# Editing a minibinder against a RIX1 N-terminal domain-containing protein

The target was pre-rRNA-processing protein RIX1 N-terminal domain-containing protein, from Mesangiospermae.

Target sequence: MEICSGCLGTTVALTSLKQYGVTFEECSNARFLVSYSTWFSNLLPQIQQPSESQLVKVTTCASLSNMLTRLSGILIVKKDGVSLAGKLIQPILNLLNEDGSESVREGAVVLLCTLMNLFPSSVHRHYDSVKAAIVSKIMSGKCNSNLSKVIAFFICLY

Starting binder: MRRFRGSRRERRRNDREIERSVRRRELTRGETEQLAEYYRERAEEEDDPEAERYAEEIEEILRR

The predicted pose of the binder on its target:
Amino acid sequence: MEICSGCLGTTVALTSLKQYGVTFEECSNARFLVSYSTWFSNLLPQIQQPSESQLVKVTTCASLSNMLTRLSGILIVKKDGVSLAGKLIQPILNLLNEDGSESVREGAVVLLCTLMNLFPSSVHRHYDSVKAAIVSKIMSGKCNSNLSKVIAFFICLY
Amino acid sequence: MRRFRGSRRERRRNDREIERSVRRRELTRGETEQLAEYYRERAEEEDDPEAERYAEEIEEILRR
């Protein structure tokens, strides 16, 4: 049964994502600093794979947003922020373009806004790509709450 | 909306918490080495003498 097969893979992924969420919020600053790179490496593929479930993509976006927020509050090194932004921009834009799930697009909008807020100069290096994605959505006439948030945030920052 | 950076006060608090974790031996030797490397990198990238001091303190603990 399709539901059973999808449920097994999704359940394992969600259990792992919940563990990362608890770890991000409850671990010491020292533990977070030595671990976040590994956690990022494990989470990033969850939003890069087109076949990944909608629920895993949404949950992963939230986990990454939480991790970035804590990282910026503890330790902001420009070099690391540039590296993280460079790895996240295209996957985020791909998620914004996915059909079939407003929830995934909403998660991607929140993550993009988080990245823009925390690492604006790093995101600015990808200005053309972000602008092109926003303009493409406007020109297609697909207006929704996700796109409105991205447009407002983008205008506010850039 | 958080547009800029954490406060200097918040960063100092976080650095002191990290130093305490190292002194309490809450981390492995390898993890402690990662923290020393972090502070060395921060000192170089940001010209931050406080980060250099933390790096030196952690490195001294590693030599014991």

All structures and effects here were computed, and none was measured in an experiment.

## Round 1: R to F at position 42

With this edit in helix 2, the target was predicted to find the binder a tighter partner. R42 had rested against target V77, whereas F42 met L75 and I76, nonpolar loop residues that plausibly suit a ring better than a charge.

The pose also shifted. Binder Y39 reached target I76, while Y38 left L75, met Y36 and hydrogen-bonded to the L33 backbone. Binder N14 lost touch with I74, and E41 lost its salt bridge to K79. The edit was kept.

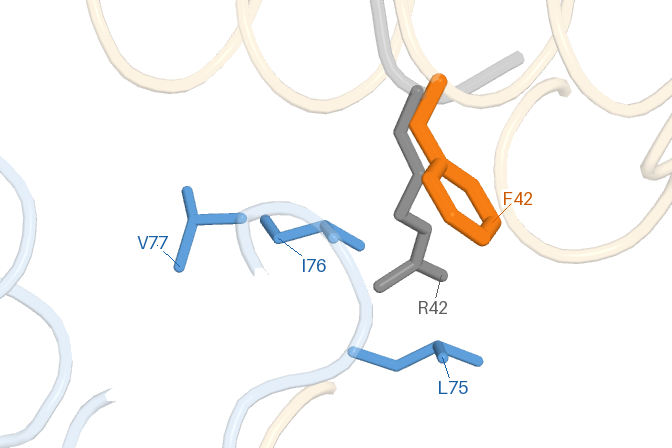
R to F at position 42 near target L75, I76 and V77, with the old side chain gray, the new one orange and target residues blue. In every panel, a dashed line is a polar contact in that particular model; some don't hold up in repeat predictions, and the text doesn't count them.

## Round 2: L to V at position 27

This loop edit made predicted binding stronger and was carried forward. Both side chains lay against target A30, so the contacts did not explain the gain.

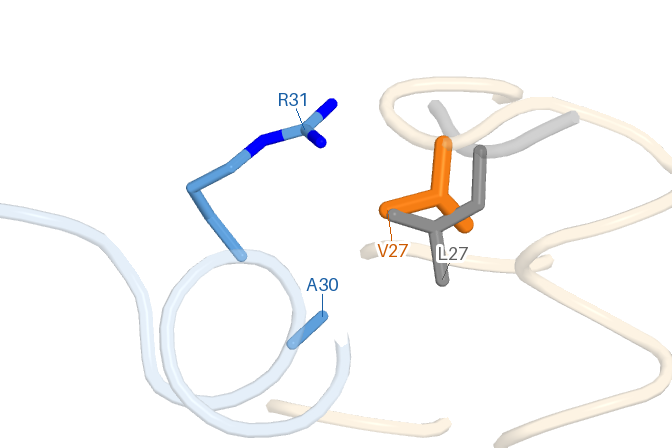
L to V at position 27, beside target A30 and R31.

## Round 3: Y to H at position 38

All told, this variant was predicted to bind far more weakly than the best design so far, and had no reliable pose. Y38 had touched target L33, Y36 and V77 and hydrogen-bonded to the L33 backbone. Histidine may have been too polar for that greasy patch.

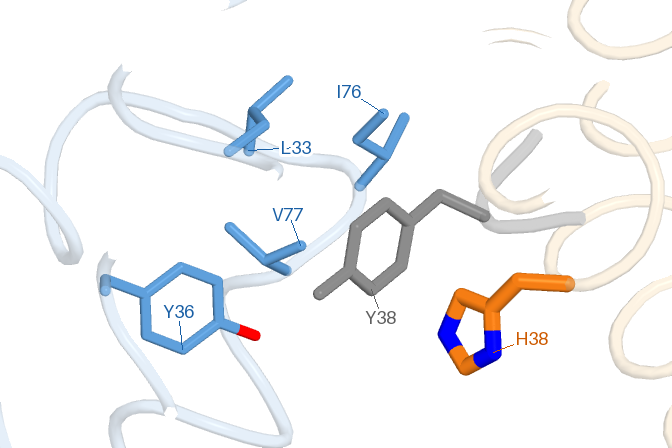
Y to H at position 38, overlaid on the earlier pose with target L33, Y36, I76 and V77.

## Round 4: Y to F at position 39

When we introduced this edit, we saw much looser predicted binding and an uncertain placement. Y39 had leaned on target I76. Only its hydroxyl was removed, and that group had no evident bond to the target, so the cause was unclear.

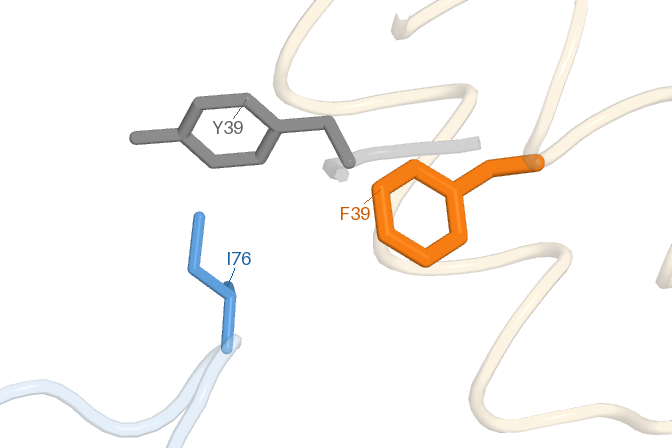
Y to F at position 39, overlaid on the earlier pose with target I76.

## Round 5: E to N at position 31

This edit gave the target a far looser predicted partner, with no dependable pose. E31 in helix 2 had formed a salt bridge with target R31 and touched V34. Shorter, neutral asparagine cannot supply that charge pairing, which probably mattered.

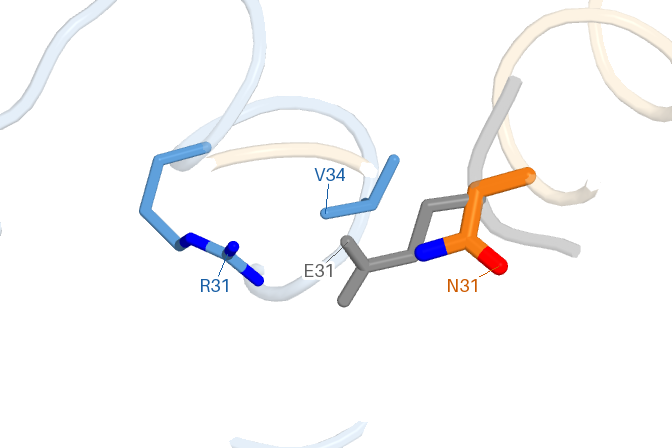
E to N at position 31, overlaid on the earlier pose with target R31 and V34.

## Round 6: R to Y at position 5, I to V at 18, Q to E at 34, F to Y at 42

These edits made predicted binding much weaker and left the pose unresolved. Binder R5 had no lasting contact, but I18 had touched target N29 and L33, Q34 had touched V34, and F42 had covered L75 and I76. Lost bulk or added polarity could have hurt, but no edit could be singled out.

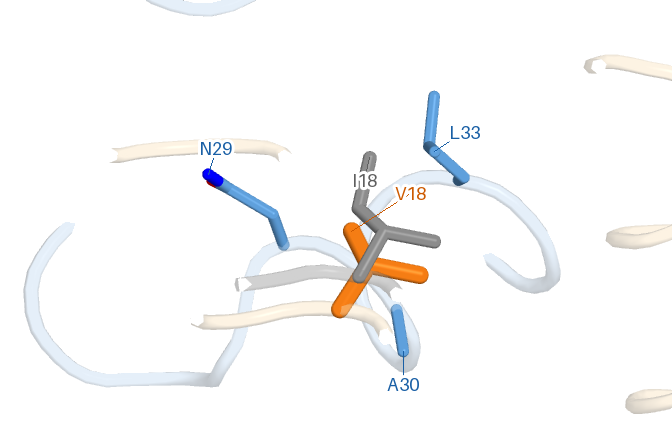
I to V at position 18, near target N29, A30 and L33.

## Round 7: N to A at position 14, Y to F at 38, F to R at 42, E to A at 52

Overall, this variant was expected to bind far more weakly, and could not be placed reliably. Binder N14 had only grazed target N29 and G73, and E52 had no stable contact. The other edits removed Y38's hydroxyl and the ring facing target L75 and I76. This round could not separate their effects.

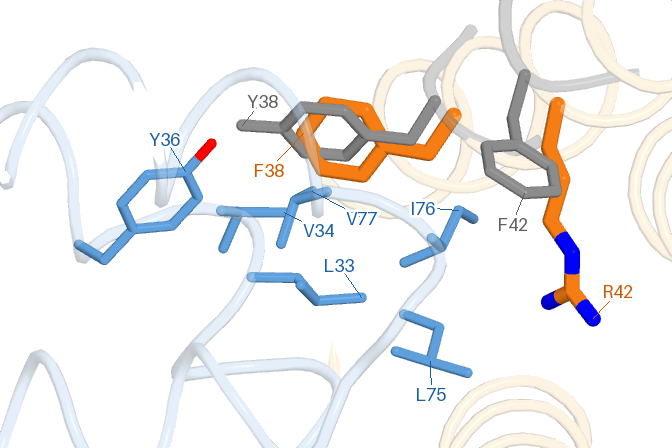
Y to F at position 38 and F to R at 42, with target L33, V34, Y36, L75, I76 and V77.

## Round 8: F to R at position 42

Introducing this edit alone gave much looser modelled binding and no trustworthy pose. Putting a charge back where F42 had met target L75 and I76 could therefore have been enough to account for round 7.

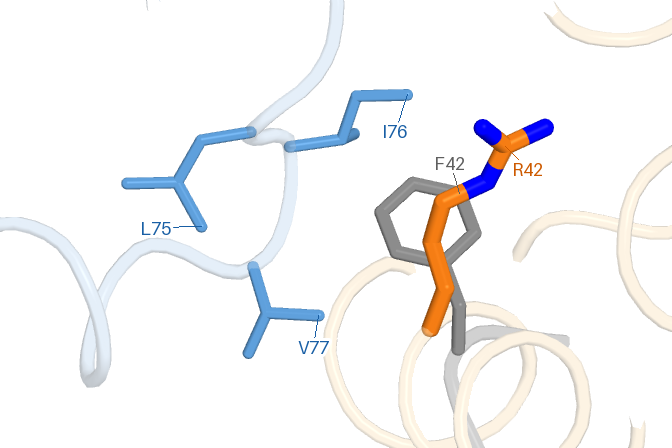
F to R at position 42, near target L75, I76 and V77.

## Round 9: F to M at position 4, E to S at 17, L to P at 35, F to T at 42

The target was predicted to find this variant a far looser partner, with its position uncertain. Binder F4 had touched target K78, E17 had hydrogen-bonded to N29, L35 had sat against A30, L33 and V34, and F42 against L75 and I76. Proline tends to disrupt helices, but it was only one suspect.

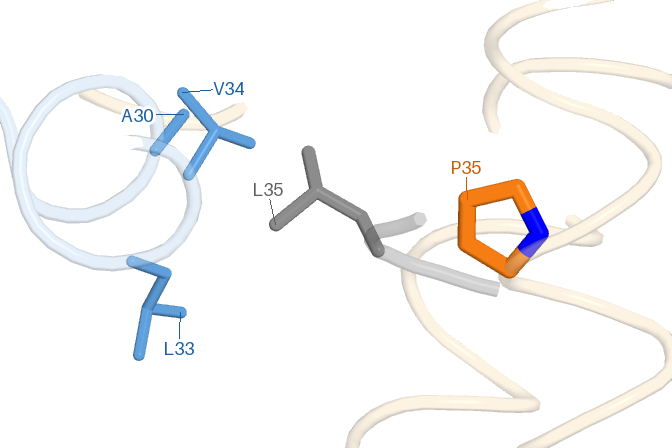
L to P at position 35, overlaid on the earlier pose with target A30, L33 and V34.

## Round 10: S to L at position 21

This helix 1 edit made predicted binding far weaker, and no clear pose emerged. S21 had just brushed target S28 and A30, so there may have been too little room for leucine.

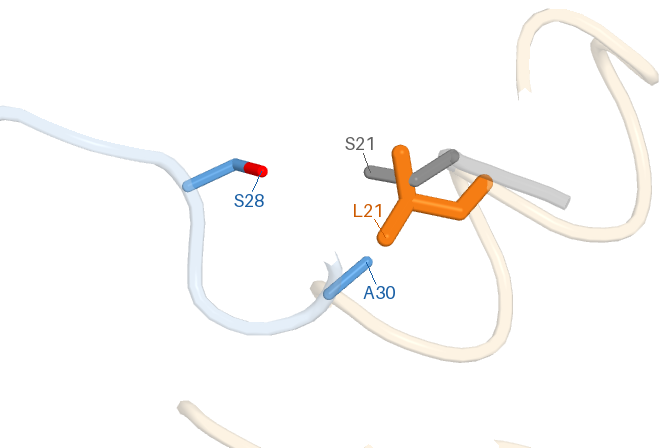
S to L at position 21, overlaid on the earlier pose with target S28 and A30.

## Round 11: E to R at position 17

In all, this variant bound much more weakly in the prediction, without a credible pose. E17 had rested on target N29 and hydrogen-bonded to it. Arginine is longer, oppositely charged and a donor rather than an acceptor, so it probably could not reproduce that fit.

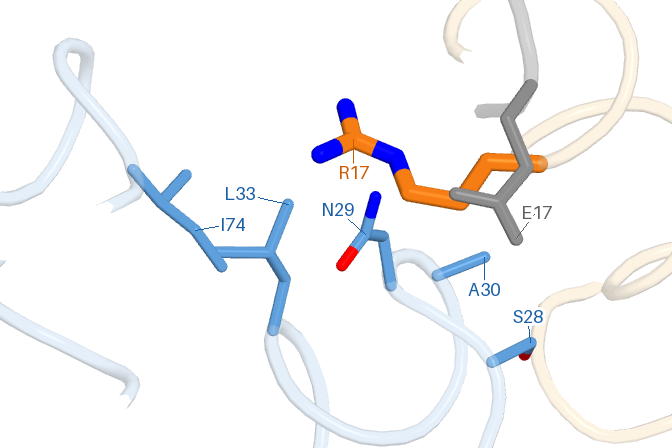
E to R at position 17, overlaid on the earlier pose with target S28, N29, A30, L33 and I74.

## Round 12: F to Y at position 4, E to L at 31, L to F at 35, E to D at 45

With these edits we saw far looser predicted binding and no settled pose. Binder F4 had touched target K78, and L35 had nestled against A30, L33 and V34. Binder E31 and E45 had formed salt bridges with target R31 and K79, respectively. Losing E31's charge echoed round 5, though crowding at 35 or shorter reach at 45 might also have contributed.

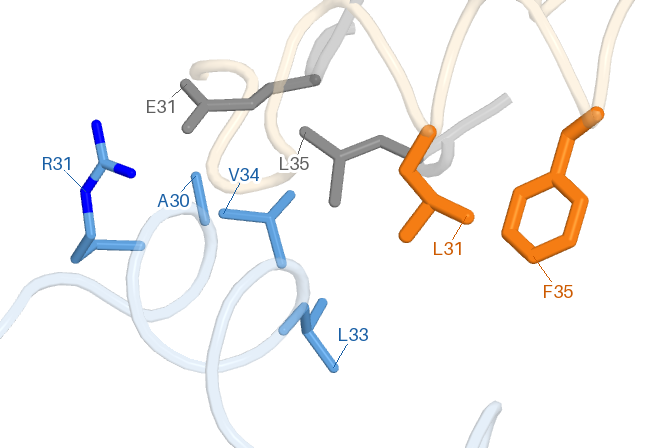
L to F at position 35 and E to L at 31, overlaid on the earlier pose with target A30, R31, L33 and V34.

## Round 13: F to L at position 42

This edit offered the target a much looser predicted partner, whose placement was doubtful. Leucine is nonpolar too, so hydrophobicity alone seemed insufficient. Target L75 and I76 may have needed the broad face of the ring.

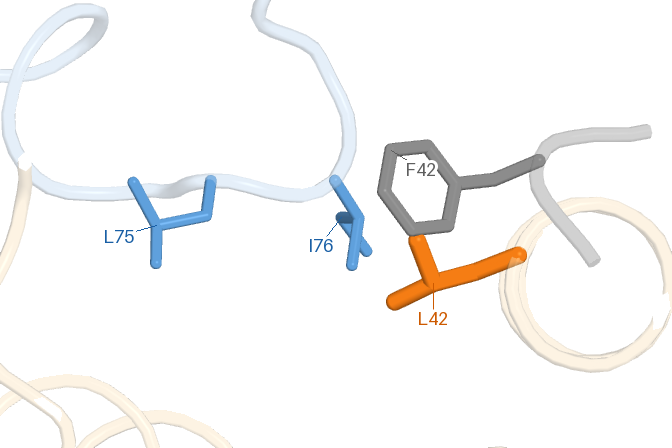
F to L at position 42, beside target L75 and I76.

## Round 14: M to S at position 1, R to Q at 11, N to I at 14, L to I at 35

These edits made predicted binding much stronger, and all were kept. Binder Q11 retained R11's contact with target L75 and added hydrogen bonds to the G73 and L75 backbone, a natural job for an amide beside a loop. I14 settled against N29, which N14 had only skimmed.

Binder I35 kept L35's contacts with A30, L33 and V34, and position 1 still had no lasting contact. Y38 lost its bond to the L33 backbone. The helix 1 contacts offered a plausible explanation, but no edit was tested alone.

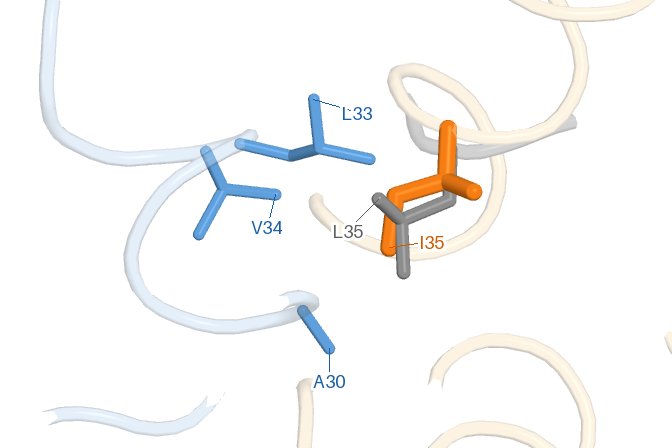
L to I at position 35, with target A30, L33 and V34.

## Round 15: Y to L at position 38

All told, this variant was predicted to bind about as well as the best design so far, and was not adopted. L38 kept contact with target L33 and V77 but lost Y38's packing and hydrogen bond with Y36. Nonpolar coverage apparently sufficed here, although the histidine comparison came from an earlier design.

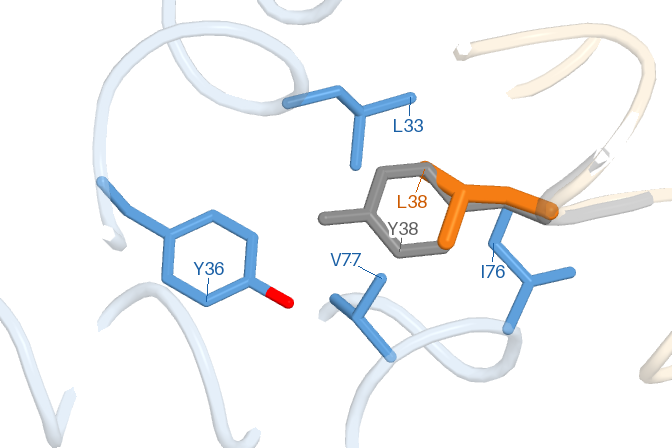
Y to L at position 38, with target L33, Y36, I76 and V77.

## Round 16: Y to V at position 39

When we introduced this edit, predicted binding loosened greatly and the pose became unreliable. Valine may not have reached target I76, but phenylalanine had also fared badly, suggesting a need for tyrosine that the contacts did not explain.

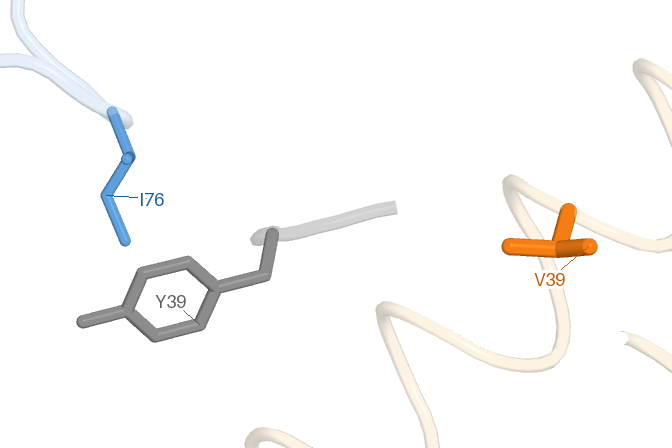
Y to V at position 39, overlaid on the earlier pose with target I76.

## The final design and what the target wants

The best design came from round 14 and carried S1, Q11, I14, V27, I35 and F42. It had a confidently modelled interface and was predicted to bind far better than the start.

Final binder: SRRFRGSRREQRRIDREIERSVRRREVTRGETEQIAEYYREFAEEEDDPEAERYAEEIEEILRR

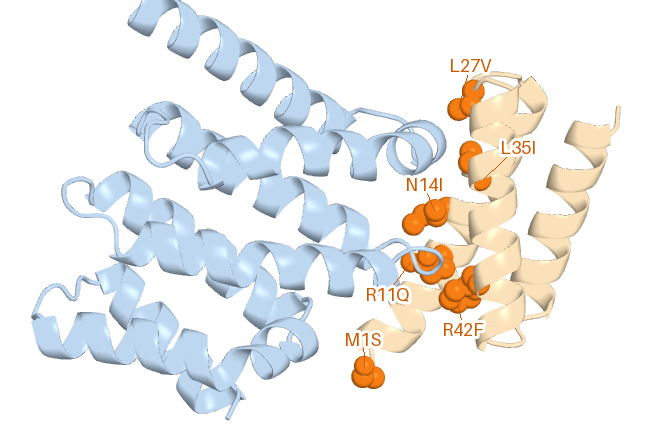
The final complex, with the target pale blue, the binder pale orange and side chains that differ from the start as orange spheres.

The predictions favored a nonpolar core on helix 2: F42 against target L75 and I76, Y39 against I76, and tyrosine or leucine at 38 against L33 and V77. Around it, they favored V27 by target A30, an acidic E31 facing R31, E17 bonding to N29 and a small residue at 21.

Q11 at the target loop backbone, I14 by N29 and I35 against A30, L33 and V34 were favored as a group. Binder I18, Q34 and the E45 salt bridge to K79 also held the interface, but were never tested singly.

The predictions argued against arginine or leucine at 42, histidine at 38, phenylalanine or valine at 39, asparagine at 31, arginine at 17 and leucine at 21.